The target is a Cro-like protein from Lactobacillaceae.

Target sequence: MKRELNLALIREQRLKHGFSNEDMAKSLGLASSDKYFRREHGVYKFQASELPALSKKLDIPLEKIFI

Starting nanobody, numbered sequentially like the target: QVQLVESGGGPVEAGGSLRLSCAASGRTSSIYAMAWFRQAPGKEREFLSVLVLDENAASIADSVKGRFTMSRDPAKITVYLQMNGLKPEDTAVYYCAAARRLSYRGVAEAGSSDDWGQGTQVTVSS

Modelled complex:
């Protein structure tokens, strides 16, 4: 059973911290800010390997990042 | 609920231009982003562009970058897709979609239809 990420929480926490899409892309090892942008807004899915860095950057416990 | 109405499609010659519009009505205060998709016969629905309203930030799919531009009316929840240099391969039904502020999934959920328009046909003749 696949669980979905809570993109609303991710978006809210990024804005709360004041991080840009570029900041997030760098933290996740993504090639460009647009690749992060597409993930945050549901155009493309986050990869499982990206979730630990996402959790750390946004200070969201990994278990809370899922719906 | 939110209602989305696309317009501006139609027949056009290759090399030509069209401007599609998508007007949102209903509970529009809940919308945080709007997007354009298209679906050609026999193909899966393809992402084209998204605009996050509060950040005024957009992404355009690489396949149409340089030819398509997304914009919004600053006074209301209406977005546009300006399509230049149209090719027969651009023939498709074009859909507008909206994502709500509380949406866990964002804009890209084909098949979750409450926040999609009914589509407008664009036909590019060679």
């Amino acid at each position: 059973m696949k669980r979905e990420l809570n993109l609303a929480l991710i978006r809210e926490q990024r804005l709360k911290h004041g991080f840009s899409n570029e900041d997030m892309a760098k933290s996740l090892g993504l090639a460009s800010s647009d690749k992060y942008f597409r993930r945050e807004h549901g155009v493309y899915k986050f990869q499982a390997s990206e979730l630990p860095a996402l959790s750390k950057k946004l200070d969201i416990p990994l278990e809370k990042i899922f719906i | 609920q939110v209602q989305l109405v696309e317009s501006g499609g139609g027949p056009v010659e290759a090399g030509g231009s069209l401007r599609l519009s998508c007007a949102a009505s209903g509970r529009t205060s809940s919308i945080y982003a709007m997007a354009w998709f298209r679906q050609a016969p026999g193909k899966e629905r393809e992402f084209l562009s998204v605009l996050v309203l509060d950040e005024n930030a957009a992404s355009i799919a690489d396949s149409v970058k340089g030819r398509f531009t997304m914009s919004r009316d600053p006074a209301k929840i209406t977005v546009y897709l300006q399509m230049n240099g149209l090719k027969p391969e651009d023939t498709a039904v074009y859909y507008c979609a909206a994502a709500r502020r509380l949406s866990y999934r964002g804009v890209a959920e084909a098949g979750s239809s409450d926040d999609w328009g009914q589509g407008t046909q664009v036909t590019v003749s060679s």

All structures here are models, and computation rather than measurement decides whether an edit strengthens, weakens or maintains binding.

Round 1 makes two edits in the binder's CDR3, Y to W at position 104 and A to F at position 108. The variant is predicted to bind far more weakly than the starting design. Y104 originally rests against target N6 and I67 and shares a backbone hydrogen bond with L7, while A108 lies against target G42 and V43. With the larger rings, no reliable complex emerges. Crowding at either site could be responsible, and the starting design remains the baseline.

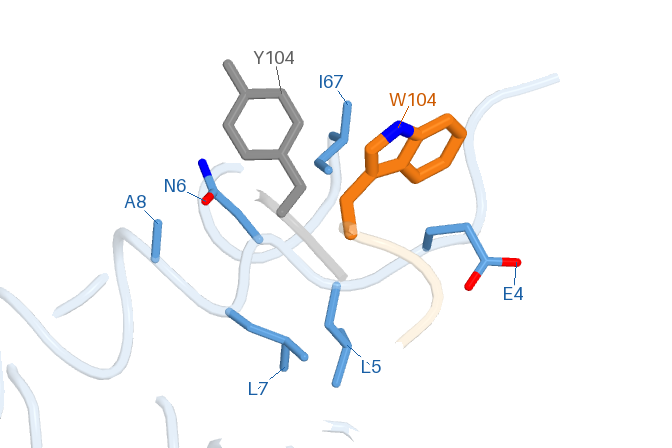
Y to W at position 104 beside target E4, L5, N6, L7, A8 and I67, with the old side chain gray, the new one orange and target residues blue. Each close-up shows one of several predicted models, with close polar atoms joined by dashes; the text follows the consensus of the predictions, so the two can differ.

Round 2 changes S to Y at position 113 in CDR3, which is predicted to strengthen binding. Neither side chain touches the target consistently, so the effect is probably indirect. Binder D54 and E55 gain salt bridges to target R11, and E55 gains a hydrogen bond to target N21. Binder Y32 and R101 lose their hydrogen bonds to R11, as does S59 to target D34. This variant becomes the baseline.

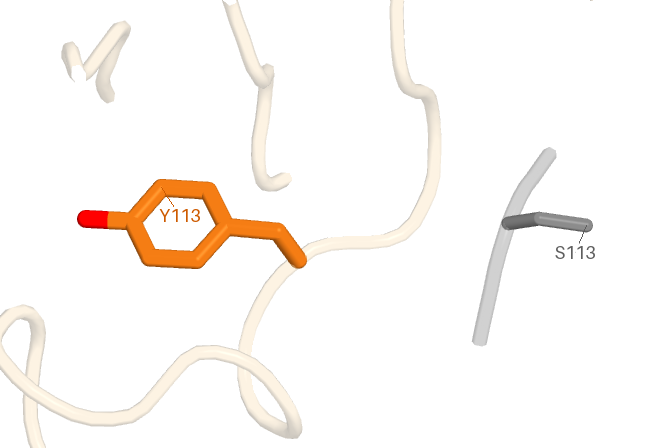
S to Y at position 113, with the old binder overlaid on the new pose and no target residue near enough to draw.

Round 3 combines A to V at position 57 in CDR2 with Y to H at position 104. The pair is computed to be favorable. Both keep their partners, target F37 for position 57 and target E4 and I67 for position 104, though valine offers the F37 ring more nonpolar surface. Binder V50 now meets F37 too, while binder S59 and K65 gain a hydrogen bond and a salt bridge, respectively, to target D34. Binder E55 gives up contacts with target N21, F37 and H41. Neither edit can be credited alone, and both enter the baseline.

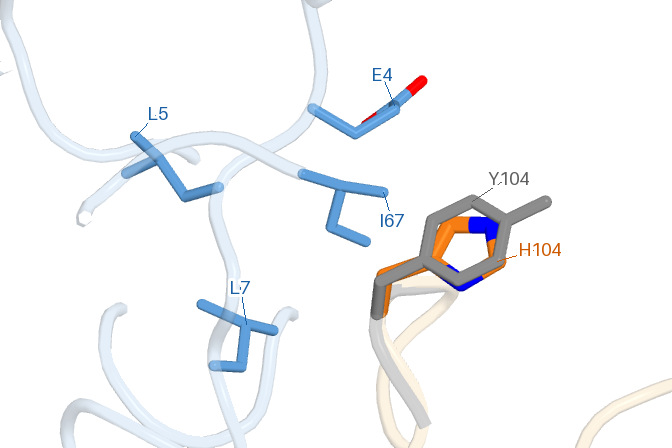
Y to H at position 104, near target E4, L5, L7 and I67.

In round 4, Y to V at position 32 in CDR1 comes with A to Q at position 108, and the design is predicted to bind more weakly. Y32 lies against target R11 and H41 and hydrogen bonds to H41, whereas the shorter valine holds neither. Q108 keeps target V43 and adds a hydrogen bond to the G42 backbone, but binder V52, L102 and H104 lose contact with target H41, L7 and E4, respectively. The new bond apparently cannot offset these losses, and the baseline stands.

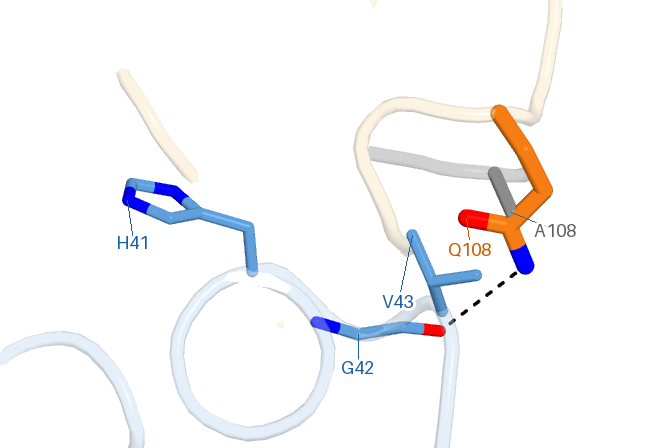
A to Q at position 108, with target H41, G42 and V43.

Round 5 tries G to L at position 106 in CDR3. Predicted binding weakens sharply. The glycine only grazes target L7, H41 and G42, and the leucine variant has no dependable bound structure. The loop may need the space or backbone freedom that glycine allows, so G106 stays.

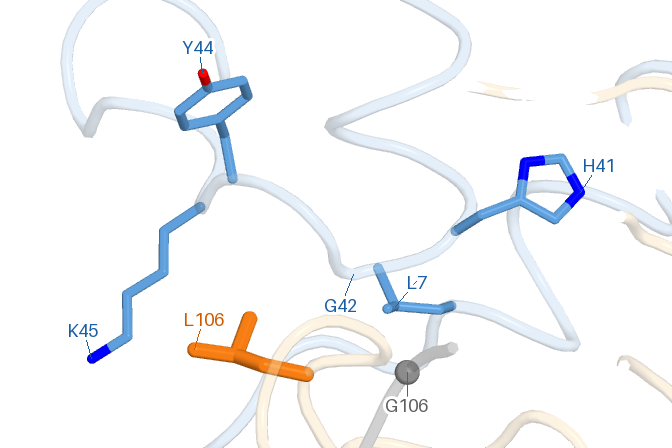
G to L at position 106, among target L7, H41, G42, Y44 and K45.

Round 6 pairs S to D at position 59 in CDR2 with G to S at position 106, a combination computed to be unfavorable. D59 keeps target F37 and gains a salt bridge to R38, but it replaces serine's hydrogen bond to target D34 with a nearby like charge. S106 settles against target G42, and binder Y32 regains its bond to R11, while binder H104 and A108 slip off target E4 and V43. Charge repulsion and a disturbed CDR3 are both plausible costs. Neither edit is kept.

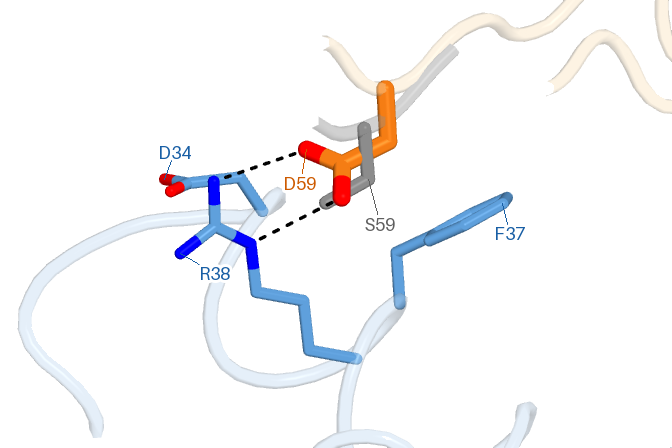
S to D at position 59, facing target D34, F37 and R38.

Round 7 changes G to H at position 106 and is predicted to weaken binding greatly. As with leucine, glycine's light contact with target L7, H41 and G42 gives way to a complex that cannot be modelled reliably. A polar ring fares like a nonpolar branch, which points to size or backbone shape rather than polarity. The baseline is unchanged.

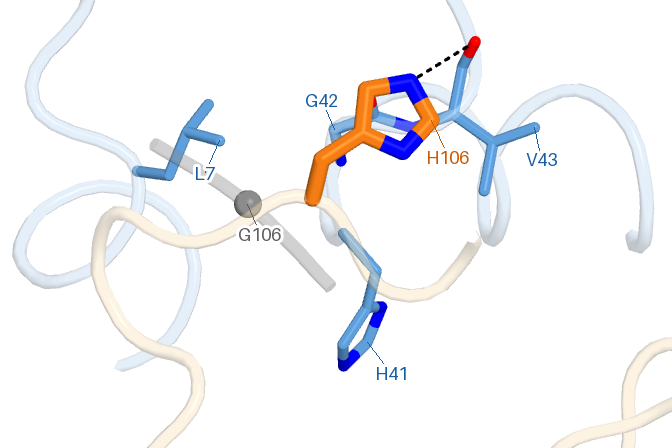
G to H at position 106, near target L7, H41, G42 and V43.

Round 8 introduces V to A at position 57 and S to Y at position 103 in CDR3. Weaker binding is predicted. A57 still touches target F37, and Y103 makes no lasting contact where serine brushed target L7. Binder E55 recovers the contacts it lost in round 3, but binder V50 leaves F37, S59 loses its bond to target D34, and Y32 comes off target R11. This near reversal suggests that valine helps organize CDR2, although Y103 may share the cost. Both edits are dropped.

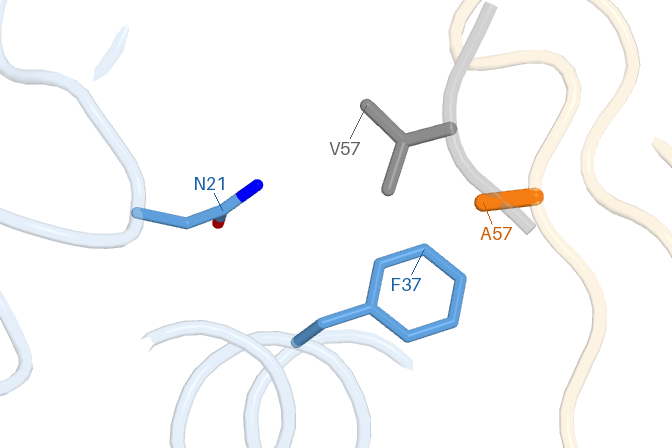
V to A at position 57, beside target N21 and F37.

Round 9 makes a single CDR3 edit, V to R at position 107, which is computed to be highly unfavorable. V107 sits against target H41, and their backbones share a hydrogen bond. With arginine, the binder has no convincing placement. A long, positive side chain may fit poorly here, especially with target R11 nearby. Valine is retained.

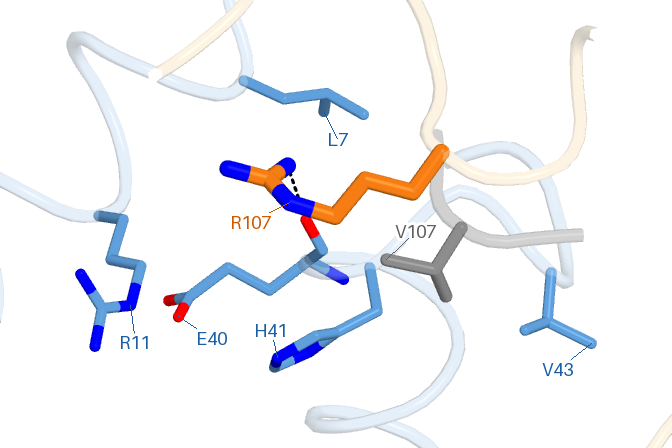
V to R at position 107, with target L7, R11, E40, H41 and V43.

Round 10 brings R to N at position 101 in CDR3 together with A to S at position 108. This design is predicted to bind more tightly. Position 101 has no stable target contact before or after, and S108 lies against target V43 as alanine did, so the contacts do not explain the gain. Removing a positive charge could help against an arginine-bearing surface, but the two effects cannot be separated. Both edits join the baseline.

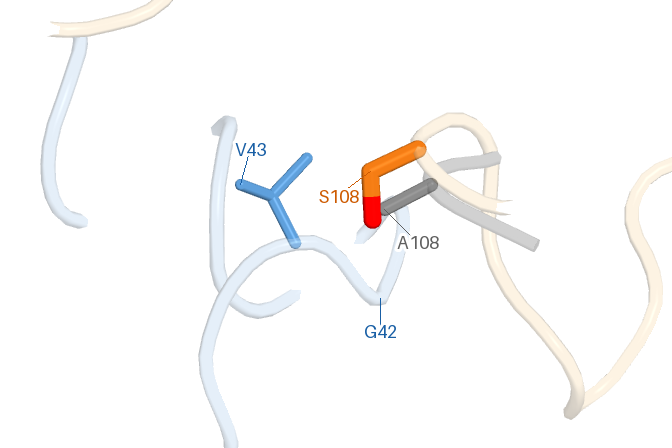
A to S at position 108, next to target G42 and V43.

Round 11 changes D to H at position 54 in CDR2 and L to M at position 102 in CDR3. The variant is predicted to bind much more weakly. H54 loses aspartate's salt bridge to target R11 and finds no replacement. M102 keeps leucine's contacts with target L7, A8 and R11 but exchanges H41 for E40, and binder H104 loses target E4. The missing charge pair is a likely cost, with altered CDR3 packing possibly adding to it. The baseline holds.

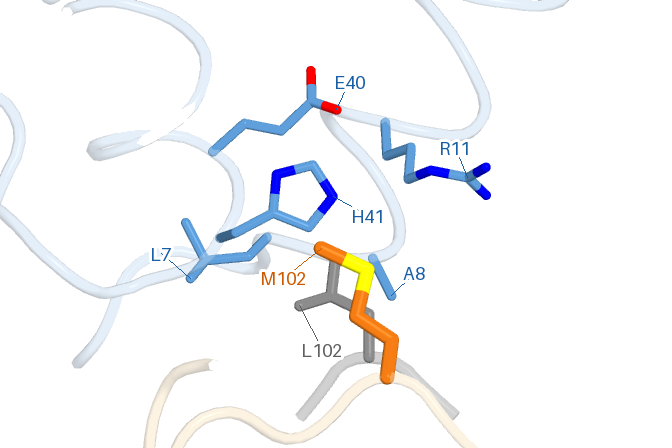
L to M at position 102, among target L7, A8, R11, E40 and H41.

In round 12, S to Y at position 59 and H to F at position 104 are together predicted to weaken binding. F104 keeps target E4 and I67. Y59 spreads over target F37, R38 and V43 but lacks serine's hydrogen bond to D34. The binder's framework also loses the I60 backbone bond and D62 salt bridge to target R38, and the K65 salt bridge to D34. The bulky ring may be displacing this polar network. Neither edit carries forward.

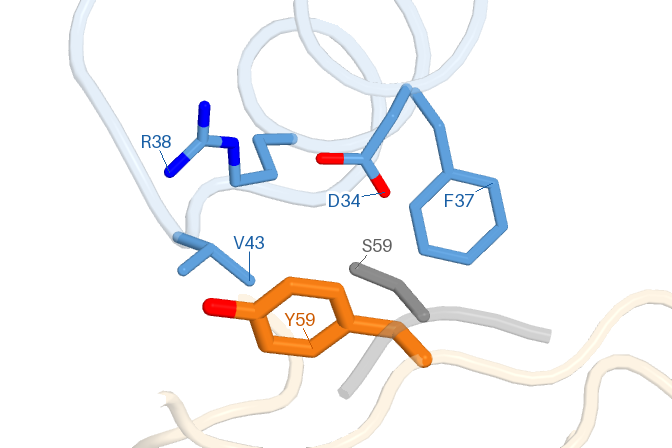
S to Y at position 59, with target D34, F37, R38 and V43.

Round 13 couples D to Y at position 54 with S to A at position 108, and is computed to be strongly unfavorable. Y54 only skims target R11 where aspartate formed a salt bridge, though binder Y32 gains a hydrogen bond to that arginine. A108 keeps target V43. Since earlier baselines tolerate A108, and round 11 also removes the acid, position 54 is the likelier cause. The variant is set aside.

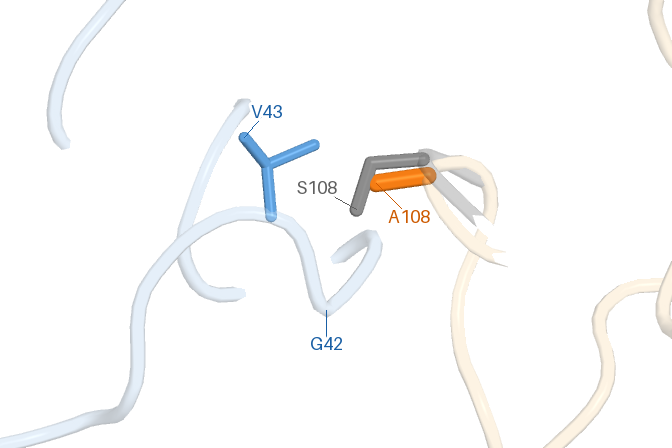
S to A at position 108, beside target G42 and V43.

Round 14 tests A to L at position 33 in CDR1 with V to G at position 57. Predicted binding is far weaker. A33 has no regular target contact, V57 rests on target F37, and the variant yields no trustworthy pose. Leucine might crowd the binder's own loops, or glycine might loosen CDR2 and uncover F37. The baseline stays.

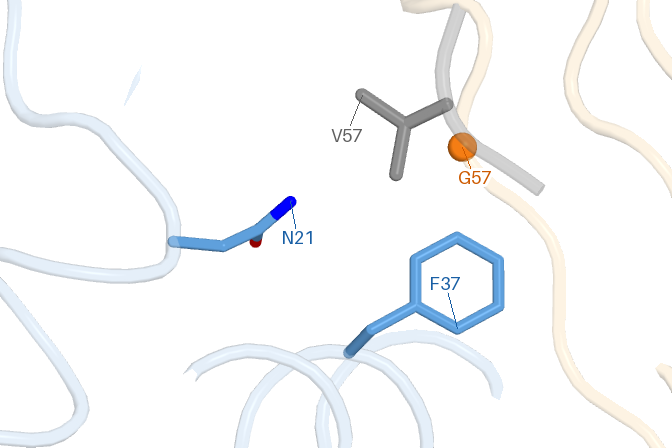
V to G at position 57, near target N21 and F37.

Round 15 changes E to W at position 55 in CDR2, an edit predicted to weaken binding severely. E55 forms salt bridges with target R11 and R14 and touches L15, despite the like charge of target E40 nearby. Tryptophan leaves the complex without a credible pose, probably because it removes the charge pairing while adding bulk. Glutamate is kept.

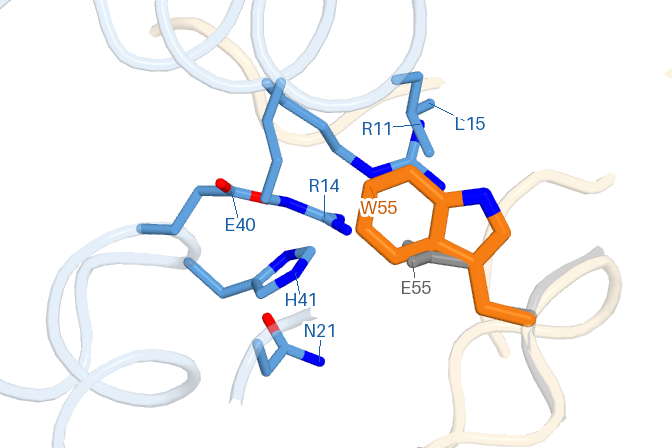
E to W at position 55, overlaid on the earlier design's pose, with target R11, R14, L15, N21, E40 and H41.

Round 16 makes neighboring CDR2 edits, V to A at position 57 and A to T at position 58. They are computed to be very unfavorable. A57 stays on target F37, and T58 brushes F37 as well as the D34 that alanine grazed. Binder E55 gains hydrogen bonds to target N21 and H41 but leaves L15, while binder V50 loses F37 and S59 loses D34. The echo of round 8 supports valine at 57, though that edit is never tested alone. Both edits are discarded.

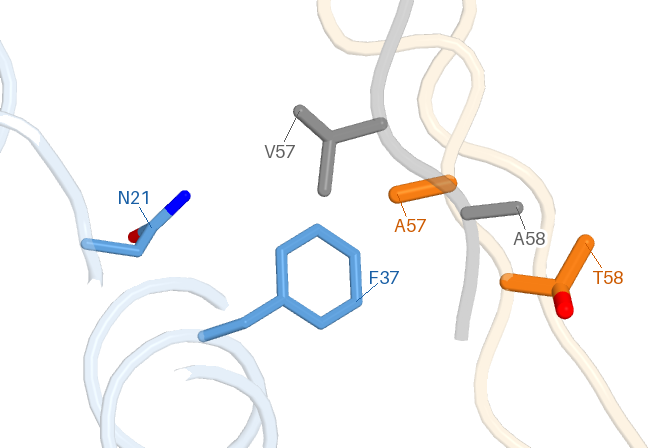
V to A at position 57 and A to T at position 58, with target N21 and F37.

The best design is the round 10 baseline, which is predicted to bind far more tightly than the start and has a confidently modelled interface. It carries A to V at position 57, R to N at position 101, Y to H at position 104, A to S at position 108 and S to Y at position 113.

Final sequence: QVQLVESGGGPVEAGGSLRLSCAASGRTSSIYAMAWFRQAPGKEREFLSVLVLDENVASIADSVKGRFTMSRDPAKITVYLQMNGLKPEDTAVYYCAAARNLSHRGVSEAGSYDDWGQGTQVTVSS

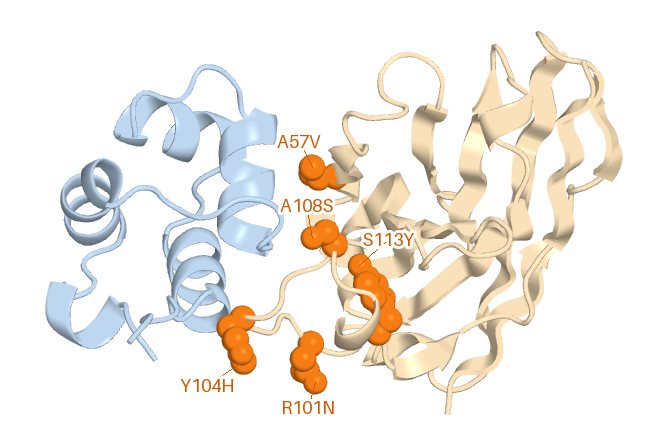
The whole final complex, with the target pale blue, the binder pale orange and side chains that differ from the start as orange spheres.

Against this target, the predictions favor acidic side chains at binder positions 54 and 55, where both pair with target R11 and E55 also reaches R14. They favor compact nonpolar residues around target F37, supplied by binder V50, V52 and V57. A small hydroxyl side chain at binder 59 suits target D34 and appears to leave room for the framework contacts of I60, D62 and K65 with target R38 and D34.

Around target H41, the preferred binder has tyrosine at 32, leucine at 102 and valine at 107, with glycine at 106. Histidine at 104 lies against target E4 and I67, and a small residue at 108 suits target V43. Binder N101 and Y113 belong to the favored design without steady contacts of their own.

The clearest things to avoid are bulk at binder position 106, arginine at 107, and rings in place of the acids at 54 and 55. Paired edits also argue, less directly, against shrinking 32 or 57, enlarging 108, or placing an acid or a large ring at 59.